# Nanobody mutations at the surface of reactive intermediate/imine deaminase

The binder, a 124-residue nanobody, covered a patch of helices, loops and neighbouring strands on reactive intermediate/imine deaminase, where charged side chains lay among exposed hydrophobic ones. All structures and binding outcomes described here were computed predictions, not measurements.

Target sequence: MKKVVHTKNAPNPVGPYNQAIISGNFVFTAGQIALHPESGELEDNDIKKQTERVIKNIEAVLLAAGSDLAQVIKTTVFLKNMSDFSSMNEVYGKYFTIDPPARSAVEVSRLPKDVLVEIECIAVLKK

Starting nanobody: DVQLVESGGGLVQAGGSLRLSCAASGFTFSKYTMYWGRQAPGKGREWVSGIGQIPSIKAYASSVKGRFTISRDNAKNTLYLQMNNLKPEDTALYYCARSNPRRDPRNVDYYDHWGQGTQVTVSS

This is the structural model for those sequences.
Amino acid sequence: MKKVVHTKNAPNPVGPYNQAIISGNFVFTAGQIALHPESGELEDNDIKKQTERVIKNIEAVLLAAGSDLAQVIKTTVFLKNMSDFSSMNEVYGKYFTIDPPARSAVEVSRLPKDVLVEIECIAVLKK
Amino acid sequence: DVQLVESGGGLVQAGGSLRLSCAASGFTFSKYTMYWGRQAPGKGREWVSGIGQIPSIKAYASSVKGRFTISRDNAKNTLYLQMNNLKPEDTALYYCARSNPRRDPRNVDYYDHWGQGTQVTVSS
Repeated sequence: MKKVVHTKNAPNPVGPYNQAIISGNFVFTAGQIALHPESGELEDNDIKKQTERVIKNIEAVLLAAGSDLAQVIKTTVFLKNMSDFSSMNEVYGKYFTIDPPARSAVEVSRLPKDVLVEIECIAVLKK
Repeated sequence: DVQLVESGGGLVQAGGSLRLSCAASGFTFSKYTMYWGRQAPGKGREWVSGIGQIPSIKAYASSVKGRFTISRDNAKNTLYLQMNNLKPEDTALYYCARSNPRRDPRNVDYYDHWGQGTQVTVSS
């Protein structure tokens, strides 16, 4: 059985997807890009600002799901340019510090709305 | 050693307000999602509110949404709960808690540390 997660503290879906799905003891988030939740505007074209905004959006979705950043077990980071890895990682490391999750990071040809970074995650529920 | 110490409870009339504080020590406070819970007499523990590592990311139980505001001051290692328009059904022992990072897969508790609590009593 799947349960839909929705919060106004993260960007509204702009297509046929949900912000996250709960199945069993796991939360699966959609990939987050650097949209601001209320205005819907893109964050500045700066990898550090975008990574920060992405993680804020992920945390909001996780908290609404009954999870949090400490419960994340896997992240997948999609980068427009692998040359941004160190800058992305600097911001990422501020939030995933204690027993950080497994991670994949890959360079892609293009991301939605031509953003620099997209992150999705899998987290556990507390119960 | 991890310590969480609540304060600010007391007796208040219905419609009144209280501000609870939770002083944290023994860990890097800013790296944890923090929670307020409560336990009414003869009842189980109830989740009240949570606040993320990012202080603007907050969630509330439906019974308190619009009346309670969670906040944190990472420079002071302190968690807060502003409680407005209190009702007799808010009477409980209020405790703060730290998110369980789930390092041990056999530890399924929602929190790995919490305080002794502070009593809030709301009279009619």

Numbering ran sequentially along each chain, without an antibody scheme. Initially, the binder's CDR1 loop met target Asp68, Thr97 and Ile98, CDR2 lay along the helix bearing target Glu59, and CDR3 reached target Gln71 and Lys126. Each variant was compared with its parent sequence, the best design up to that point, and only improvements were carried forward.

## CDR2 and the helical face

The variant with aspartate in place of Gly50 and tyrosine in place of Ile54 was predicted to be strongly affinity-reducing. Gly50 had grazed target Leu63, while Ile54 had rested against target Lys56 and Tyr95. No reliable pose emerged; added charge or bulk may have disrupted the fit.

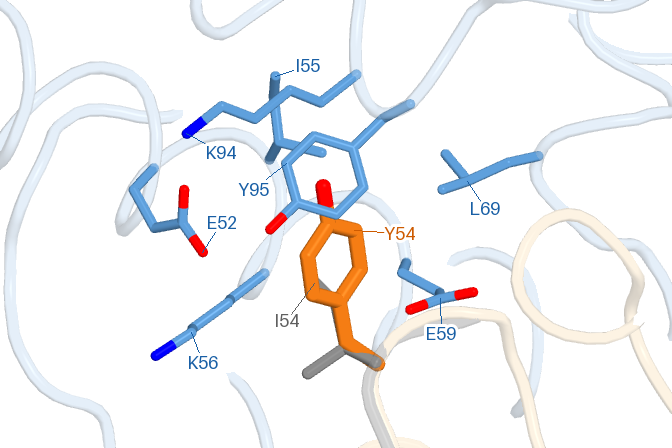
Tyrosine in place of Ile54, overlaid on the parent pose near target Lys56, Glu59 and Tyr95, with the old side chain gray, the new one orange and target residues blue. Only one of the repeated predictions is pictured each time, with dashes for its possible hydrogen bonds; the text goes by what most predictions agree on, which may be fewer bonds.

The predicted outcome of valine in place of Ile57 and tyrosine in place of Pro101 was a gain in binding. Val57 still met target Glu59 and Ala60 but released Leu63. Tyr101 reached target Ala70 and Ile98, whereas proline had lacked a steady partner. The ring plausibly covered hydrophobic surface, although neither mutation was tested alone. Both were retained.

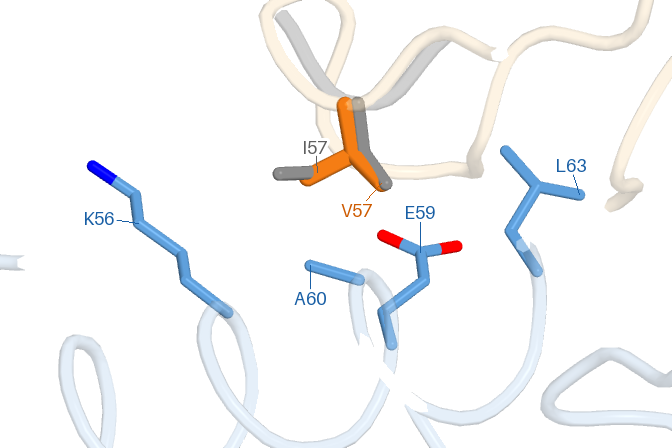
Valine in place of Ile57, beside target Lys56, Glu59, Ala60 and Leu63.

## Around target Thr97, Gln71 and Asp68

Per the model, leucine in place of Lys31 probably lowered affinity sharply. Lys31 had lain against target Thr97, and the variant could not be placed with confidence. That modest contact did not explain so large an effect.

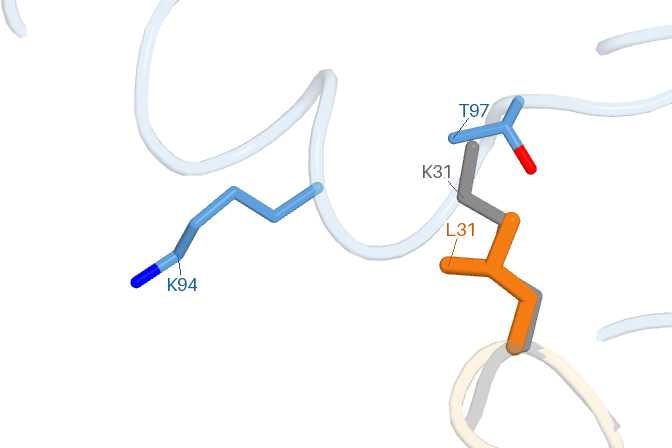
Leucine in place of Lys31, overlaid on the parent pose near target Lys94 and Thr97.

Tyrosine in place of Gln53 with serine in place of Asn100 was computed to be strongly affinity-reducing. Gln53 had touched target Leu69, and the two original backbones had hydrogen-bonded to target Glu59 and Gln71, respectively. No dependable pose remained, perhaps because the new side chains altered the loop shapes.

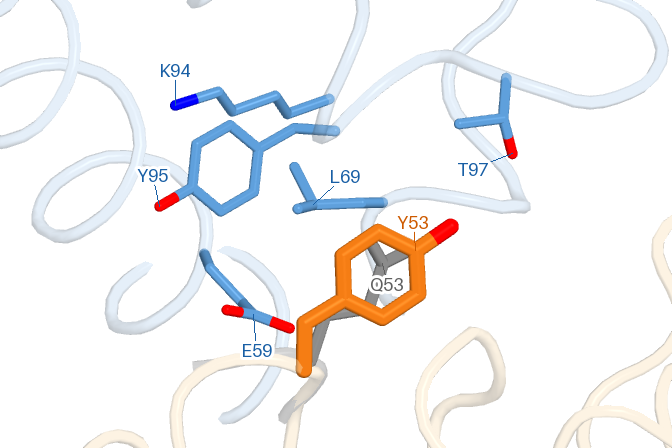
Tyrosine in place of Gln53, near target Glu59, Leu69 and Tyr95.

The modelled outcome of valine in place of Thr33 and aspartate in place of Arg102 was a large loss of binding. Thr33 had contacted target Asp68, and Arg102 had hydrogen-bonded to target Gln71 and touched Val124. The pose became uncertain; either the lost hydroxyl or the reversed charge could have contributed.

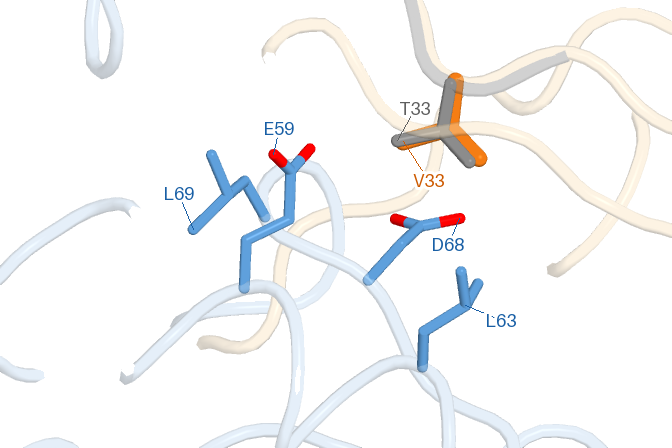
Valine in place of Thr33, overlaid on the parent pose near target Leu63, Asp68 and Leu69.

## The target's Gly66 loop and Lys56 helix

According to the model, arginine in place of Tyr110 probably boosted affinity. Arg110 kept a hydrogen bond to the backbone of target Gly66 and contact with Lys126, but gave up target Ser67, Asp68 and Gln71. Elsewhere, the backbone of binder Lys58 gained a hydrogen bond to target Asn9. The local contacts did not explain the improvement. Arg110 was retained.

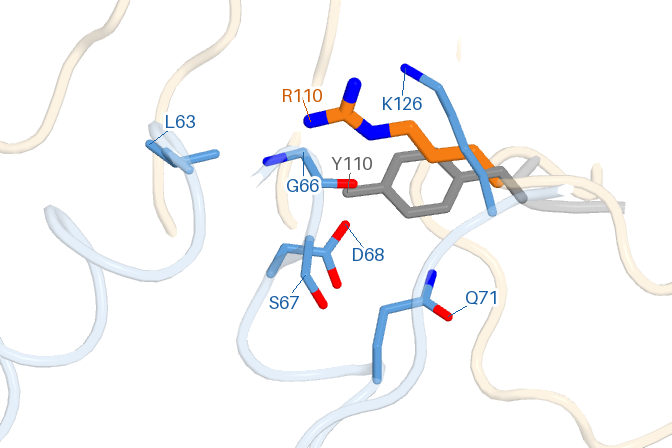
Arginine in place of Tyr110, beside target Gly66, Asp68 and Lys126.

Isoleucine in place of Gln53 with aspartate in place of Ile54 was predicted to be affinity-enhancing. Both positions kept their backbone hydrogen bonds to target Glu59. Ile53 settled against target Leu69 and Tyr95, while Asp54 formed a salt bridge with target Lys56 and a hydrogen bond to Tyr95. These matches apparently outweighed the like charge of nearby target Glu52, and both mutations entered the parent sequence.

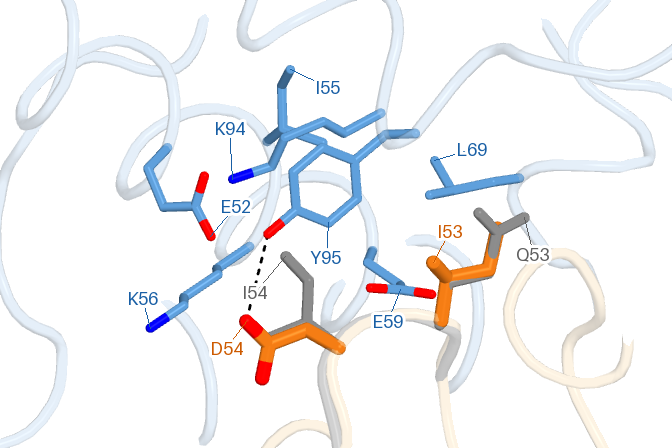
Isoleucine in place of Gln53 and aspartate in place of Ile54, with target Glu52, Lys56, Leu69 and Tyr95.

## Around target Ile98 and Lys126

The computed outcome of glutamate in place of Asn100 and leucine in place of Tyr101 was a large loss of binding. Glu100 preserved the backbone hydrogen bond to target Gln71, but Leu101 lost target Ala70 and only brushed Ile98. Binder Lys31 and Tyr32 also left Ile98. Poorer packing, the added charge or both may have been responsible.

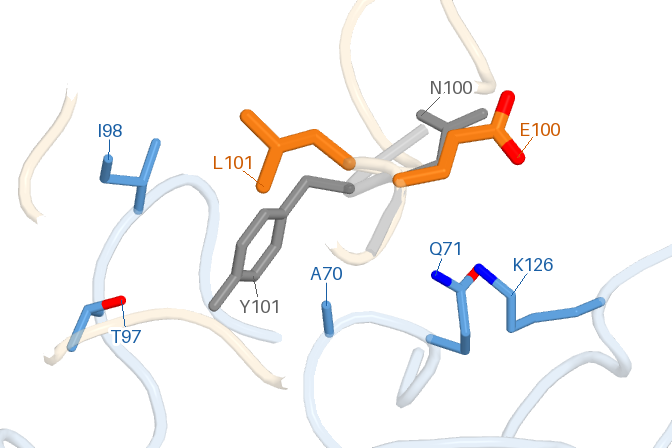
Glutamate in place of Asn100 and leucine in place of Tyr101, with target Ala70, Gln71 and Ile98.

Per the model, leucine in place of Tyr32 with glycine in place of Arg102 probably lowered affinity. Leu32 failed to keep the ring's contact with target Ile98, and Gly102 lost a backbone hydrogen bond to target Lys126, possibly because glycine loosened the loop.

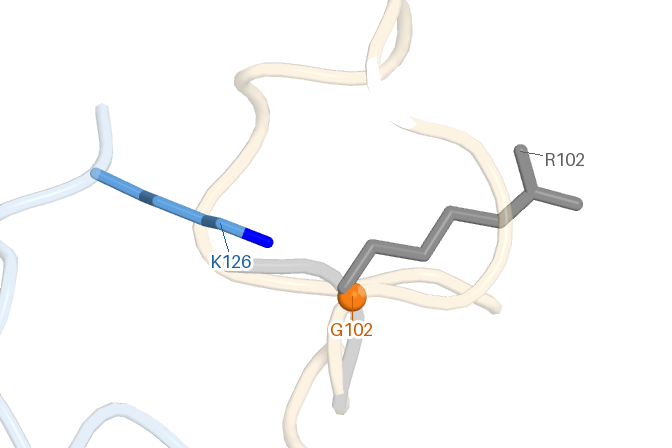
Glycine in place of Arg102, beside target Lys126.

Restoring glutamine in place of Ile53 and proline in place of Tyr101 was predicted to be strongly affinity-reducing. Gln53 lost target Leu69, and Pro101 kept target Ile98 but lost Ala70. Hydrogen bonds from binder Asp54 to target Tyr95 and binder Asn100 to target Gln71 also disappeared. This supported Ile53 and Tyr101 as a pair, without separating their contributions.

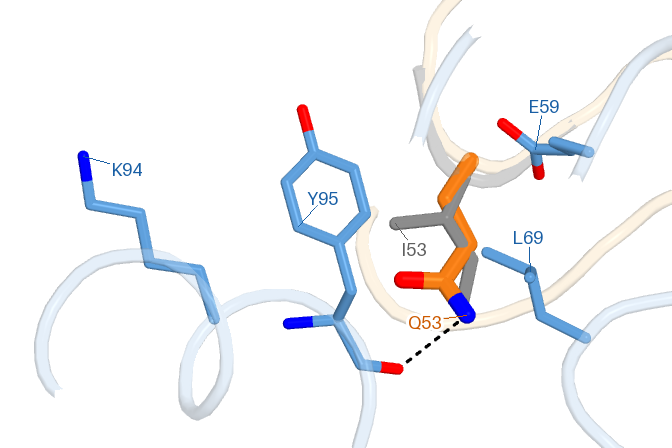
Glutamine in place of Ile53, near target Glu59, Leu69 and Tyr95.

The modelled outcome of glutamine in place of Arg103 and tryptophan in place of Val108 was no real change in binding. Gln103 gave up hydrogen bonds to the backbone of target Ala70, Val72 and Asp99. Trp108 added packing against target Val124 and Lys126 and kept the backbone pairing with Lys127. Gain and loss may have cancelled, and neither mutation was retained.

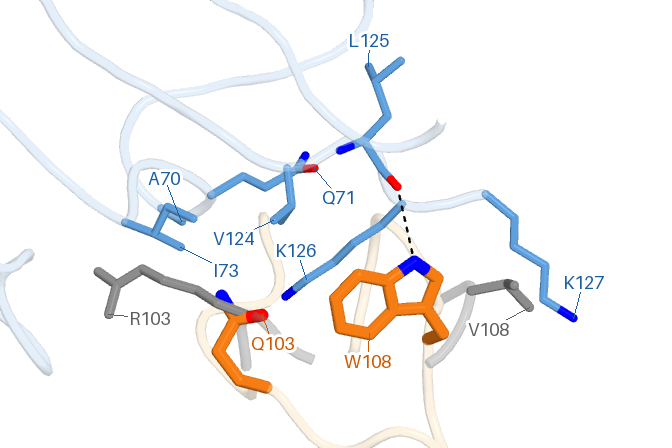
Glutamine in place of Arg103 and tryptophan in place of Val108, with target Ala70, Val124, Lys126 and Lys127.

## The target's Glu59 helix and C-terminal segment

The model indicated that arginine in place of Gly52 with glutamate in place of Val108 probably lowered affinity greatly. Gly52 had skimmed target Glu59 and Leu63, and the Val108 backbone had paired with target Lys127. No trustworthy pose resulted. Arginine may have crowded the helix, although the glutamate could also have mattered.

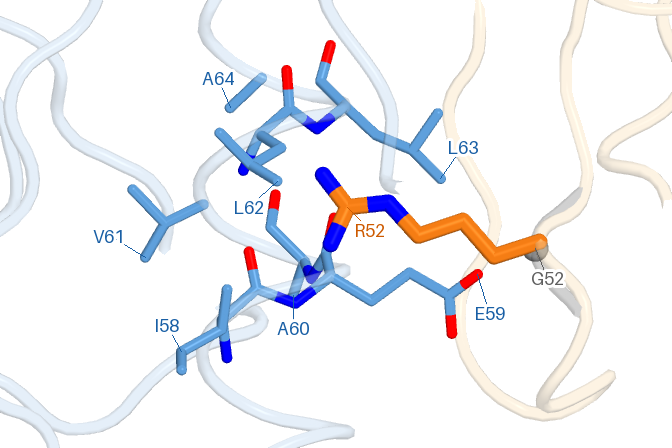
Arginine in place of Gly52, overlaid on the parent pose near target Glu59 and Leu63.

Returning tyrosine in place of Arg110 was computed to be affinity-reducing. The tyrosine left target Gly66, touched Gln71 and hydrogen-bonded to the backbone of target Leu125 and Lys126. Arginine was thus preferred in both backgrounds despite tyrosine's broader contacts.

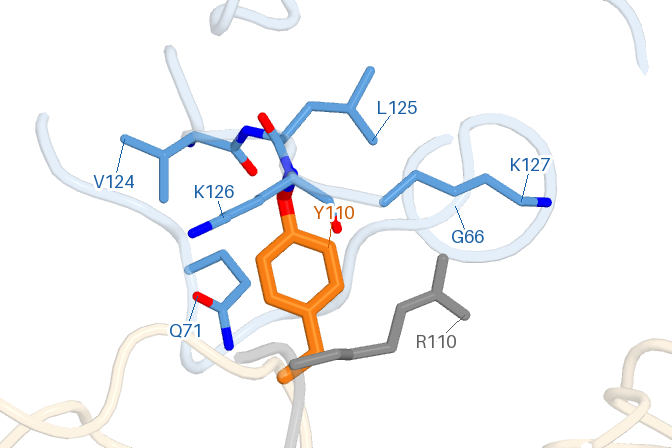
Tyrosine in place of Arg110, with target Gly66, Gln71, Leu125 and Lys126.

The predicted outcome of alanine in place of Val57 was a loss of binding. Ala57 still reached target Glu59 but no longer Lys56 or Ala60, and binder Ile53 lost target Leu69. A methyl group was probably too small to cover this stretch of helix.

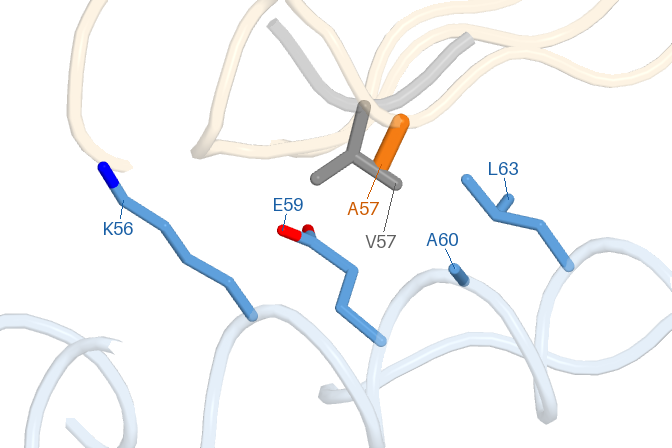
Alanine in place of Val57, beside target Lys56, Glu59 and Ala60.

Per the model, proline in place of Asn107 probably lowered affinity sharply. Asn107 had made only glancing contact with target Lys126, yet the variant had no reliable pose. Proline restricts the backbone and may have disturbed the adjacent pairing of binder Val108 with target Lys127.

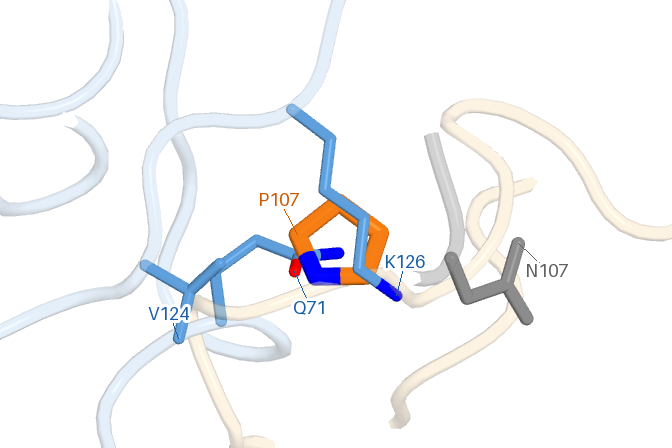
Proline in place of Asn107, overlaid on the parent pose near target Gln71, Val124 and Lys126.

## Around target Lys56 and Asp68

Arginine in place of Asp54 with glutamate in place of Asn100 was predicted to be strongly affinity-reducing. Asp54 had formed the salt bridge with target Lys56, and the Asn100 backbone had bonded to target Gln71. The variant could not be positioned confidently. Repulsion between arginine and lysine was plausible, but Glu100 had also appeared in an earlier poor variant.

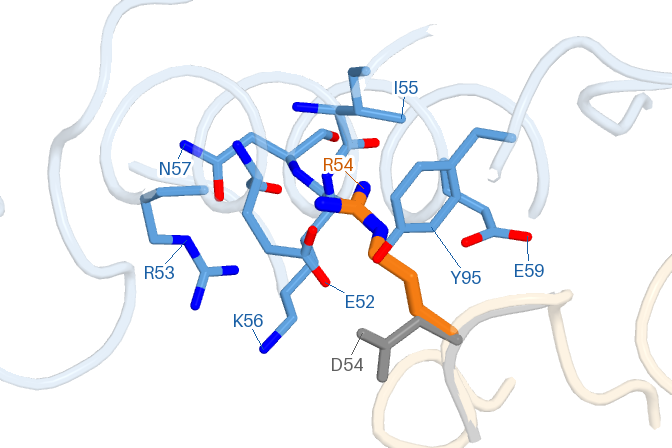
Arginine in place of Asp54, overlaid on the parent pose near target Glu52, Lys56 and Tyr95.

The computed outcome of tyrosine in place of Thr33 and isoleucine in place of Arg103 was a large loss of binding. No credible pose was found. A ring may not have fitted where Thr33 met target Asp68, and isoleucine could not supply arginine's hydrogen bonds to the target backbone.

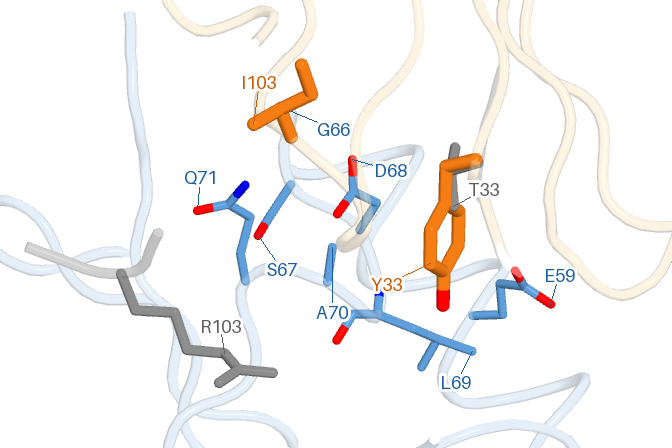
Tyrosine in place of Thr33 and isoleucine in place of Arg103, overlaid on the parent pose near target Asp68, Ala70 and Gln71.

## The interface as a whole

The best design carried Ile53, Asp54, Val57, Tyr101 and Arg110. It was predicted to bind far better than the starting nanobody, with a confidently modelled interface.

Final sequence: DVQLVESGGGLVQAGGSLRLSCAASGFTFSKYTMYWGRQAPGKGREWVSGIGIDPSVKAYASSVKGRFTISRDNAKNTLYLQMNNLKPEDTALYYCARSNYRRDPRNVDRYDHWGQGTQVTVSS

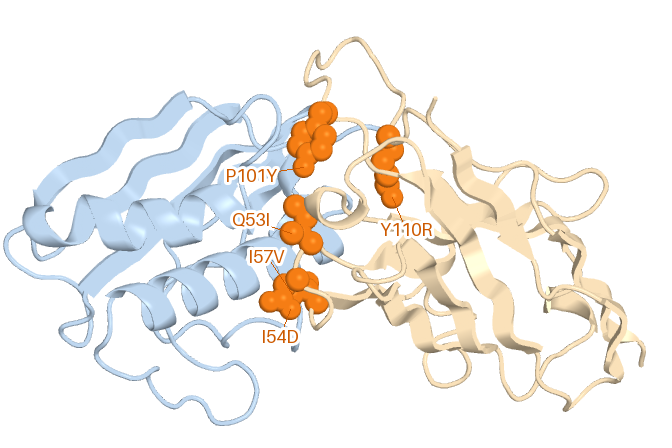
The final complex, with the target pale blue, the binder pale orange and side chains that differ from the start as orange spheres.

Along the target's helices, the predictions favored a branched hydrophobic residue at binder position 53 against target Leu69 and Tyr95, together with aspartate at 54 facing target Lys56, both anchored through their backbones to target Glu59. Binder position 57 did better with valine than alanine. Around target Ile98, the favored designs kept Lys31 and aromatic rings at binder positions 32 and 101. Arginine was preferred to tyrosine at 110, beside target Gly66, while the backbones of binder Asn100, Arg102 and Val108 held target Gln71, Lys126 and Lys127.

The predictions disfavored leucine at binder position 31 and proline at 107. Less certainly, because these mutations came in pairs, they argued against larger residues at 33, 50 and 52, tyrosine at 53 or 54, arginine at 54, and acidic residues at 100, 102 and 108.